# Substitutions in a minibinder against a YbjN domain-containing protein

The target was a YbjN domain-containing protein from Chloroflexota.

Target sequence: MAEQMISPGDVTTAKIKGIFDGAFMDASITDKGDVLVTEGGIKIFLSVDTGKQLVRYLMLFGYRRGASEKDKLNLVNELNKNIVFMRAWSFGNGIAFDYALPYDGGLPPKQVISAYRWLRKTALGGIQQHDQKNLVA

Starting binder: SLKEIAENVIDELKKDASEEDKKKLDKALKELLDAIDNGTINAKKVFKILSKVLSPNYAIYIDVDENGKINWIYLLPKGYTGFFDQ

In silico complex, binder last:
Amino acid sequence: MAEQMISPGDVTTAKIKGIFDGAFMDASITDKGDVLVTEGGIKIFLSVDTGKQLVRYLMLFGYRRGASEKDKLNLVNELNKNIVFMRAWSFGNGIAFDYALPYDGGLPPKQVISAYRWLRKTALGGIQQHDQKNLVA
Amino acid sequence: SLKEIAENVIDELKKDASEEDKKKLDKALKELLDAIDNGTINAKKVFKILSKVLSPNYAIYIDVDENGKINWIYLLPKGYTGFFDQ
Repeated sequence: MAEQMISPGDVTTAKIKGIFDGAFMDASITDKGDVLVTEGGIKIFLSVDTGKQLVRYLMLFGYRRGASEKDKLNLVNELNKNIVFMRAWSFGNGIAFDYALPYDGGLPPKQVISAYRWLRKTALGGIQQHDQKNLVA
Repeated sequence: SLKEIAENVIDELKKDASEEDKKKLDKALKELLDAIDNGTINAKKVFKILSKVLSPNYAIYIDVDENGKINWIYLLPKGYTGFFDQ
């Protein structure tokens, strides 16, 4: 039995939202046309980059005021040393976790959900374990 | 506190600001702090005030909870992720 896959030409924001809706998750479309999934107060954005055939994921946290740049960079380095398949990076007043899921070979709906769950778990767990100086608000 | 968040945002914008732009940023901070003290602050008003003084290097994302309360104000680099660009 062939597993259903979304052909690369058929991947759209509406299809991505529909995958999360079918999993009974809280998904909406933002004013900018991204999918926003909210779970336990945590927001993860997904965008479809049709030019590169990527589903892009983004999760953000804020830094407390007064966190030094040295400490922010050390935290980012510790996170990236200890996690795989996603990246952490600092941007002034916050830290981002992002991931890109290529779909040039087709997009299994379960992969969209699995990548979401992985990003959410890894970012939250990484902060809990590695943010020893409590830089993240 | 929301005051600390507002101060954080203005501090970040000042890092590359001219002395003239720093004066505009001080005025924007006063407007934000006054709105917080008066209880009139919301995401729309934060966006309106900050849009007047936003550096071309940044986009704004204002994170709110289910009740409309501001959780954080993010200054994101434009064009980097493809999210939130105006």

All structures and binding effects described here were predicted by computation, and none was measured.

## Step 1: Y80S, F84L

In the binder's tail loop, Tyr80 hydrogen-bonded to target Arg87 and lay against Trp89, while Phe84 rested on target Phe45 and Leu58. The variant's predicted grip loosened. Both smaller side chains kept their packing partners, but the hydrogen bond and some neighboring contacts disappeared, suggesting a less snug tail. The starting design remained the current lead.

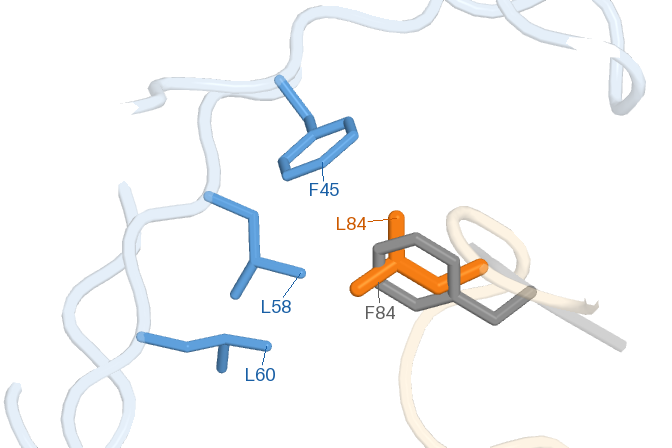
F84L near target Phe45, Leu58 and Leu60, with the old side chain gray, the new one orange and target residues blue. Dashes in these pictures mark polar contacts in a single prediction; the text goes by what most predictions agree on, which may be fewer bonds.

## Step 2: E12K, Y61M, L75I

Helix residue Glu12 touched target Gly92 and Asn93, near Glu69. On the binder's strands, Tyr61 covered target Phe45 and Leu60, and Leu75 made a backbone hydrogen bond to Asn93. These substitutions brought a steep decline in predicted binding. No reliable pose emerged, so contacts could not explain it.

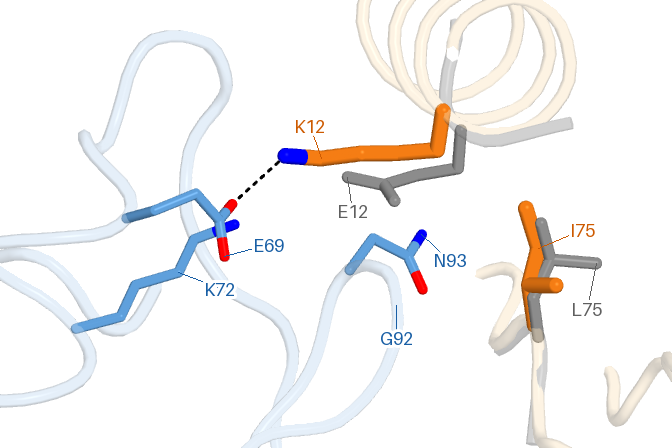
E12K and L75I near target Glu69, Lys72, Gly92 and Asn93.

## Step 3: E7N, N8H, E12L

On the helix, Glu7 formed a salt bridge with target Arg65, Asn8 bonded to the target's Tyr63 backbone, and Glu12 sat near its Glu69. The modelled grip was about as tight as before, and the current lead stayed. Both bonds went, but His8 packed against target Arg65 and Asn93, and Leu12 removed a possible repulsion. Gains and losses may have cancelled.

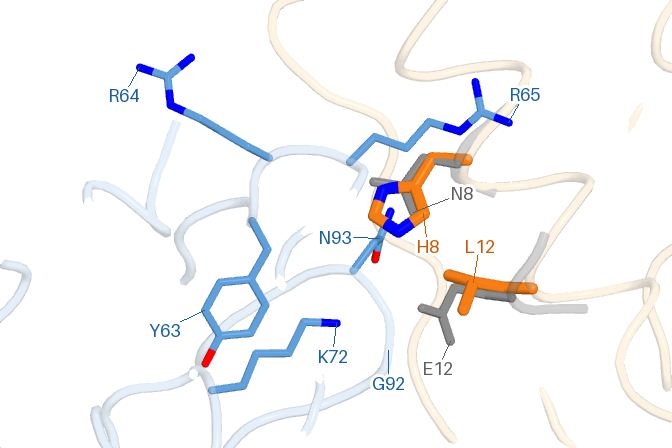
N8H and E12L near target Tyr63, Arg65, Gly92 and Asn93.

## Step 4: D11E, E12K, Y80F

Binder Asp11 paired with target Arg65, Glu12 touched the target's Gly92 loop, and Tyr80 bonded to its Arg87. The combination appeared to hurt predicted binding badly, leaving no trustworthy pose. Both E12K variants had now ended this way, which cast suspicion on lysine without isolating it.

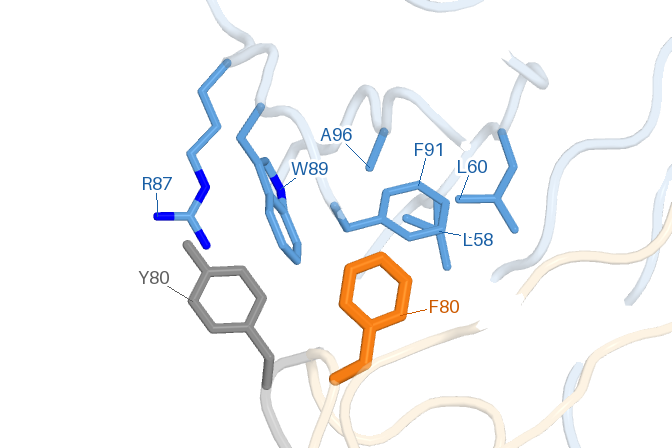
Y80F near target Leu58, Arg87, Trp89 and Phe91.

## Step 5: E12D, F83D

Glu12 lay on target Gly92 and Asn93, while the tail's Phe83 nestled among target Asp34, Phe45, Leu46, Ser47, Arg56 and Leu58. Computed binding worsened sharply. Asp83 formed salt bridges with target Lys52 and Arg56 but approached the like-charged Asp49. Asp12 bonded to the target's Asn93 backbone, while Leu75 lost its bond there. The new charge pairs probably could not replace the ring's packing.

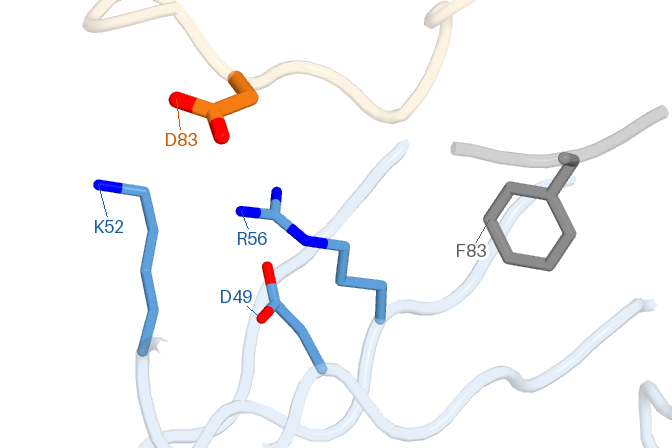
F83D near target Asp49, Lys52 and Arg56, with the old binder laid onto the new pose.

## Step 6: E12Q, I73L, F83W

Glu12 touched target Gly92 and Asn93, strand residue Ile73 bonded to Asn93 through its backbone, and Phe83 occupied the patch around target Phe45. The predicted grip loosened. Leu73 kept the bond, Gln12 retained only Gly92, and Trp83 traded target Asp34 for Tyr57. The larger ring may have fitted less well, though the contacts gave no clear cause.

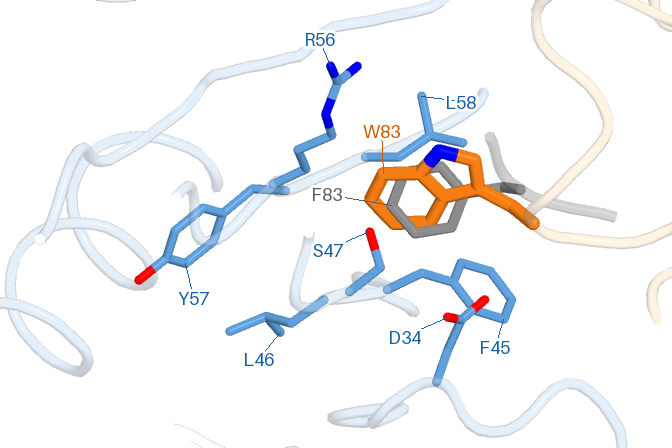
F83W near target Phe45, Arg56, Tyr57 and Leu58.

## Step 7: E7D, Y74V, L76E

Glu7 paired with target Arg65. On the second strand, Tyr74 bonded to the target backbone at Leu60 and Gly62 and packed against Leu60, Phe61 and Phe91; Leu76 shared Leu60 and Phe91. The result was a large drop in expected binding, with no dependable pose. Removing a ring and adding a charge plausibly spoiled this hydrophobic contact.

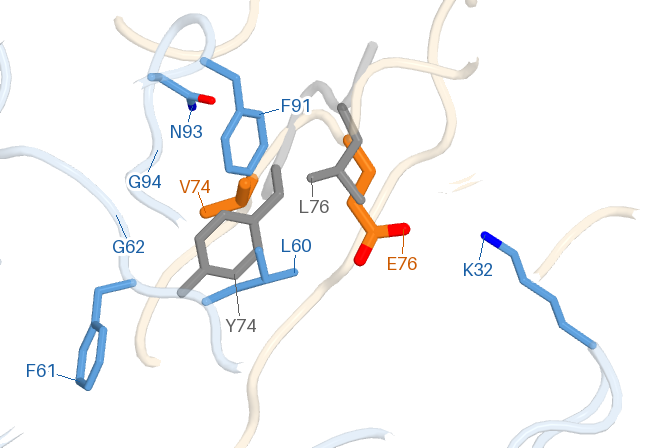
Y74V and L76E near target Leu60, Phe61 and Phe91.

## Step 8: Y74V, L75T, Q86W

Tyr74 covered target Leu60, Phe61 and Phe91, Leu75 bonded to target Asn93, and terminal Gln86 grazed target Lys32. The modelled grip was far looser than before. The binder shifted: Val74 met target Asn93 and Gly94, Thr75 lost the backbone bond, and Trp86 found no steady partner. Valine was probably too small to anchor the strand.

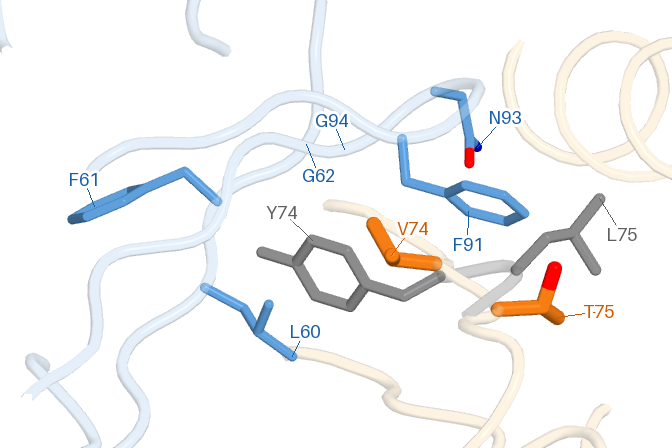
Y74V and L75T near target Leu60, Phe91, Asn93 and Gly94.

## Step 9: E4R, Y80E, Q86I

Helix residue Glu4 and tail residue Gln86 only brushed target Arg65 and Lys32, respectively, whereas Tyr80 engaged target Arg87 and Trp89. Predicted binding suffered heavily. In a shifted pose, Arg4 remained peripheral, Glu80 had no steady contact, and Ile86 reached target Phe45, which Phe83 lost. The tail seemed to have been unseated.

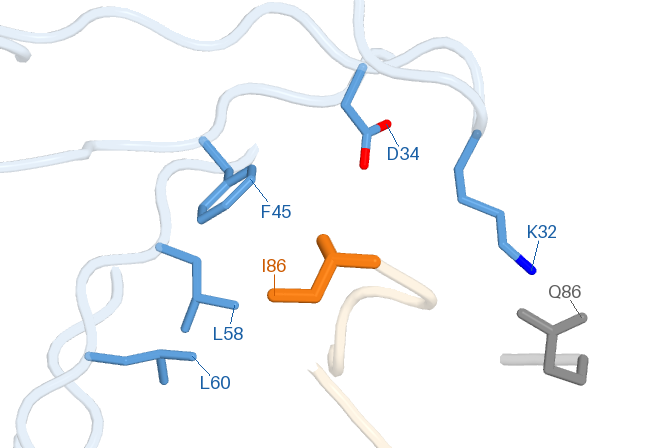
Q86I near target Lys32, Asp34 and Phe45, with the old binder laid onto the new pose.

## Step 10: V64T, Y80S, F83Y

Strand residue Val64 made a backbone bond to target Lys43, Tyr80 rested on target Trp89, and Phe83 lay against target Phe45 and its neighbors. Computed binding worsened. Thr64 kept its bond, but Ser80 lost steady contact. Tyr83 left Phe45 and bonded to the target's Arg56 backbone, so its hydroxyl may have drawn the ring away.

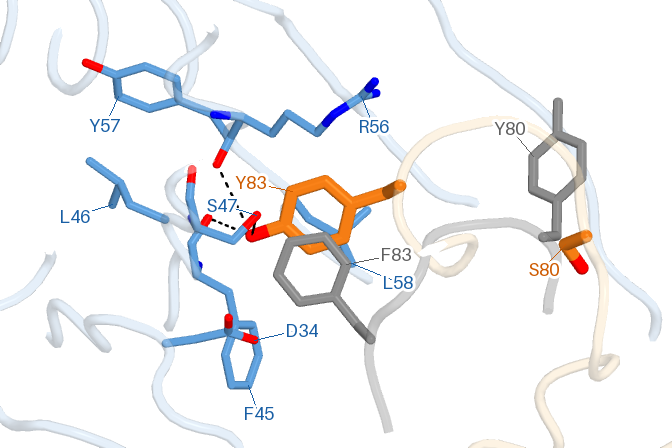
F83Y and Y80S with target Phe45, Arg56 and Leu58, the old binder laid onto the new pose.

## Step 11: W72Y, Y74F

On the second strand, Trp72 packed against target Gly62, Tyr63 and Ala137, and Tyr74 bonded to the target backbone at Leu60 and Gly62. The predicted grip tightened, and this variant became the current lead. Tyr72 hydrogen-bonded to the backbones of target Tyr63 and Asn93, while binder Asn8 lost its Tyr63 bond. Phe74 gave up its hydrogen bonds but packed against target Leu60, Phe61, Gly62 and Phe91. A hydroxyl may have been more useful at 72 than at 74, though the substitutions came together.

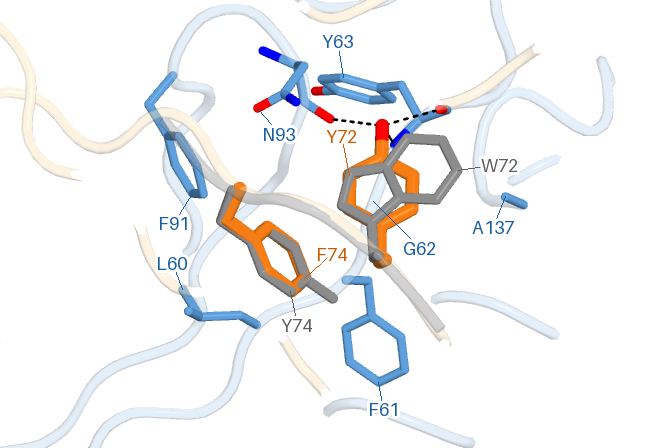
Y74F and W72Y near target Leu60, Gly62, Tyr63, Phe91 and Asn93.

## Step 12: E12Q, Y80F, F83L

In the current lead, Glu12 formed a salt bridge with target Lys72, Tyr80 touched target Leu58 and Trp89 and bonded to Asp98, and Phe83 held its original patch. These substitutions gave no clear shift in predicted binding and were not kept. Gln12 lost the bridge, and Leu83 retained target Phe45, Ser47 and Leu58. Phe80 extended to target Leu60 and Phe91, perhaps offsetting the losses.

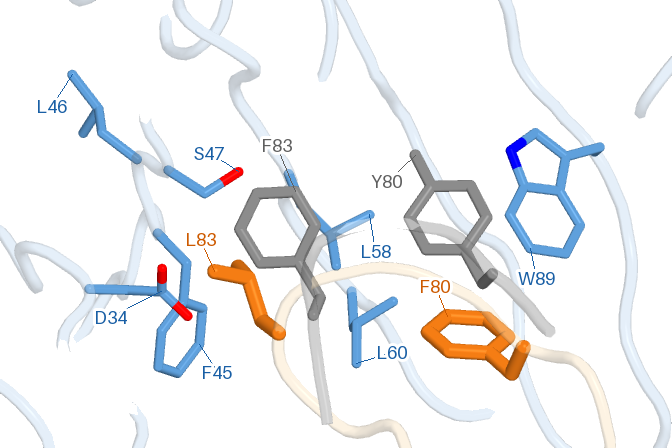
F83L and Y80F near target Phe45, Leu58, Leu60 and Trp89.

## Step 13: A59S, L75I, Y80T

Strand residue Ala59 had no steady contact, Leu75 bonded to target Asn93, and Tyr80 engaged target Leu58, Trp89 and Asp98. The modelled grip was tighter than before, and all three substitutions joined the current lead. Ser59 stayed off the interface and Ile75 kept the backbone bond. Thr80 touched only Trp89, while binder Thr81 gained Leu58. The tail may have settled better, and isoleucine generally suits strands, but the contacts singled out no cause.

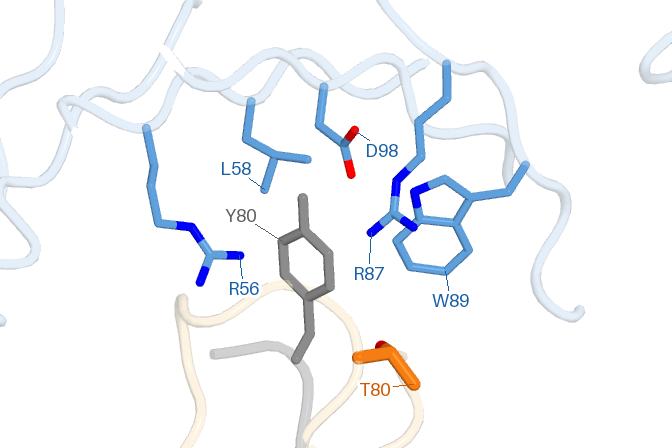
Y80T near target Leu58, Arg87, Trp89 and Asp98.

## Step 14: E7D, N8T, E12D

Binder Glu7 and Asn8 leaned on target Arg65, and Glu12 reached target Lys72. The trio appeared to hurt computed binding severely. Asp7 kept the salt bridge to Arg65, but Thr8 and Asp12 only skimmed the target, and the Lys72 bridge vanished. These more compact side chains probably lacked the necessary reach.

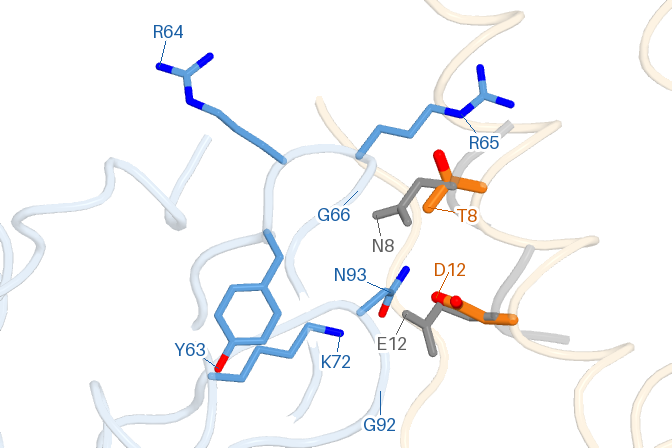
E12D and N8T near target Arg65, Lys72, Gly92 and Asn93.

## Step 15: E12D, Y61E, I73E

Glu12 paired with target Lys72, Tyr61 covered target Phe45 and Leu60, and Ile73 bonded to target Asn93. Predicted binding worsened greatly, and no convincing pose formed. Two new strand charges, one facing a hydrophobic surface, were a plausible cause, as was the shortened residue 12.

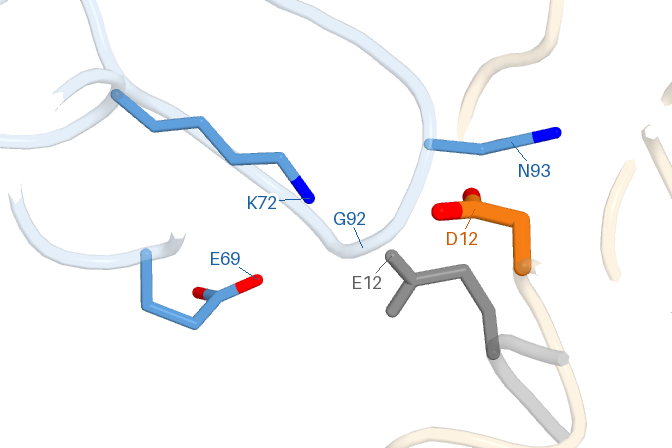
E12D near target Glu69, Lys72 and Asn93, with the variant laid onto the earlier design's pose.

## Step 16: D11E, Y72F, F84Y

Asp11 paired with target Arg65, Tyr72 bonded to the target backbone, and Phe84 covered target Phe45, Leu58 and Leu60. The predicted grip loosened drastically. Glu11 lost steady contact, Phe72 kept its packing without the hydrogen bonds, and Tyr84 swung away to bond with target Arg87 and Asp98. Disturbing all three sites probably compounded the cost.

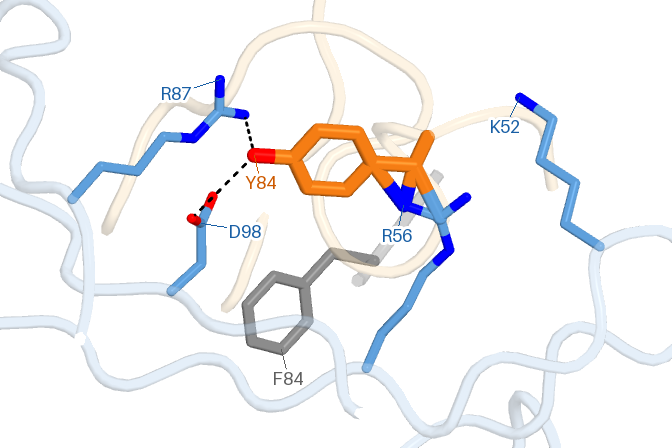
F84Y near target Arg56, Arg87 and Asp98, with the old binder laid onto the new pose.

## Step 17: F74Y, F84Q

Phe74 packed against target Leu60, Phe61, Gly62 and Phe91, and Phe84 against target Phe45, Leu58 and Leu60. The pair produced a decline in expected binding. Tyr74 kept its packing and added a bond to the Leu60 backbone. Gln84 touched only target Lys32, and binder Thr81 lost Leu58 and Trp89, making the tail the likelier culprit.

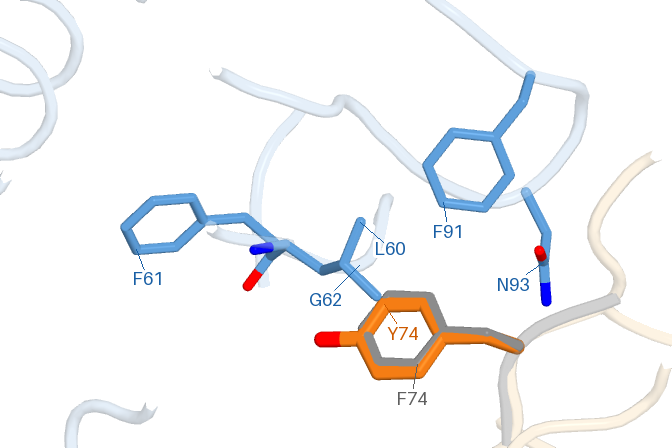
F74Y near target Leu60, Phe61, Gly62 and Phe91.

## Step 18: I75L, F83Y, F84D

Ile75 bonded to target Asn93, while Phe83 and Phe84 shared target Phe45 and Leu58. The modelled grip was looser than before. Leu75 kept its bond, but Tyr83 merely brushed Leu58 and Asp84 had no steady partner. The more polar tail apparently let go of the hydrophobic patch.

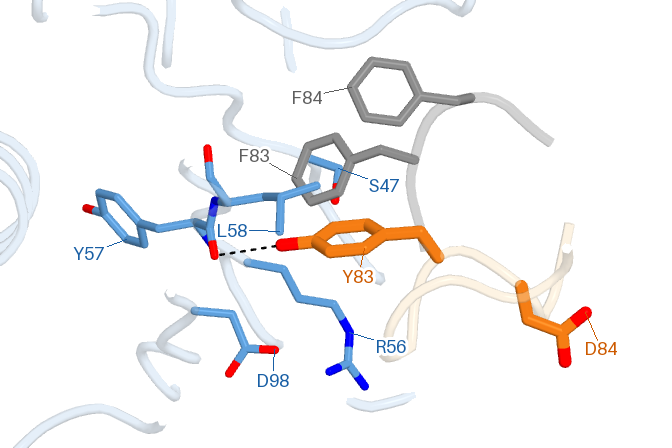
F83Y and F84D near target Ser47, Arg56 and Leu58, with the old binder laid onto the new pose.

## The final design

The best design came from step 13 and carried A59S, W72Y, Y74F, L75I and Y80T. Its interface was modelled confidently, and its predicted binding was far better than the starting design's.

Final binder: SLKEIAENVIDELKKDASEEDKKKLDKALKELLDAIDNGTINAKKVFKILSKVLSPNYSIYIDVDENGKINYIFILPKGTTGFFDQ

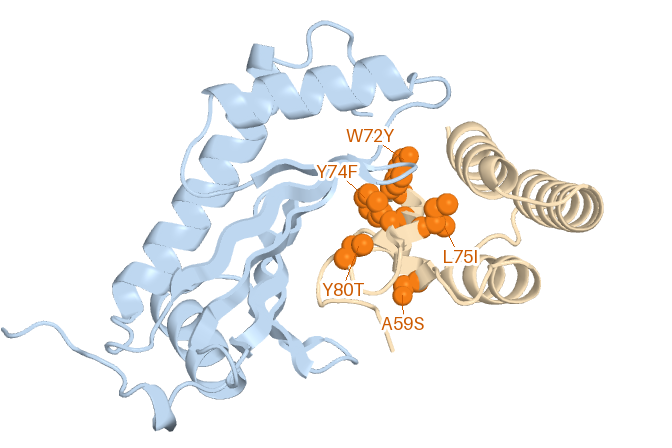
The whole final complex, with the target pale blue, the binder pale orange and the substituted side chains as orange spheres.

## What this target wants from a binder

The predictions favored hydrophobic cover for target Phe45, Leu58, Leu60 and Phe91, supplied by binder Tyr61, Phe74, Leu76, Phe83 and Phe84. Position 74 did best with a ring. Leucine was tolerated at 83 in one combination, whereas every variant with a more polar residue at 83 or 84 fared worse. Position 80, beside target Trp89, needed no ring, as threonine served in the best design.

Along the strands, the models favored tyrosine at binder position 72 for bonding to the target backbone, together with backbone bonds from 73 and 75 to target Asn93 and from 64 to target Lys43. Salt bridges completed the interface: binder Glu7 and Asp11 with target Arg65, Glu12 with Lys72, Lys15 with Glu69, and Asp63 with Lys43.

The predictions disfavored valine at binder position 74, lysine or aspartate at 12, and acidic residues at 61, 73, 76, 80, 83 or 84. Because substitutions always came in groups, these preferences remained inferences.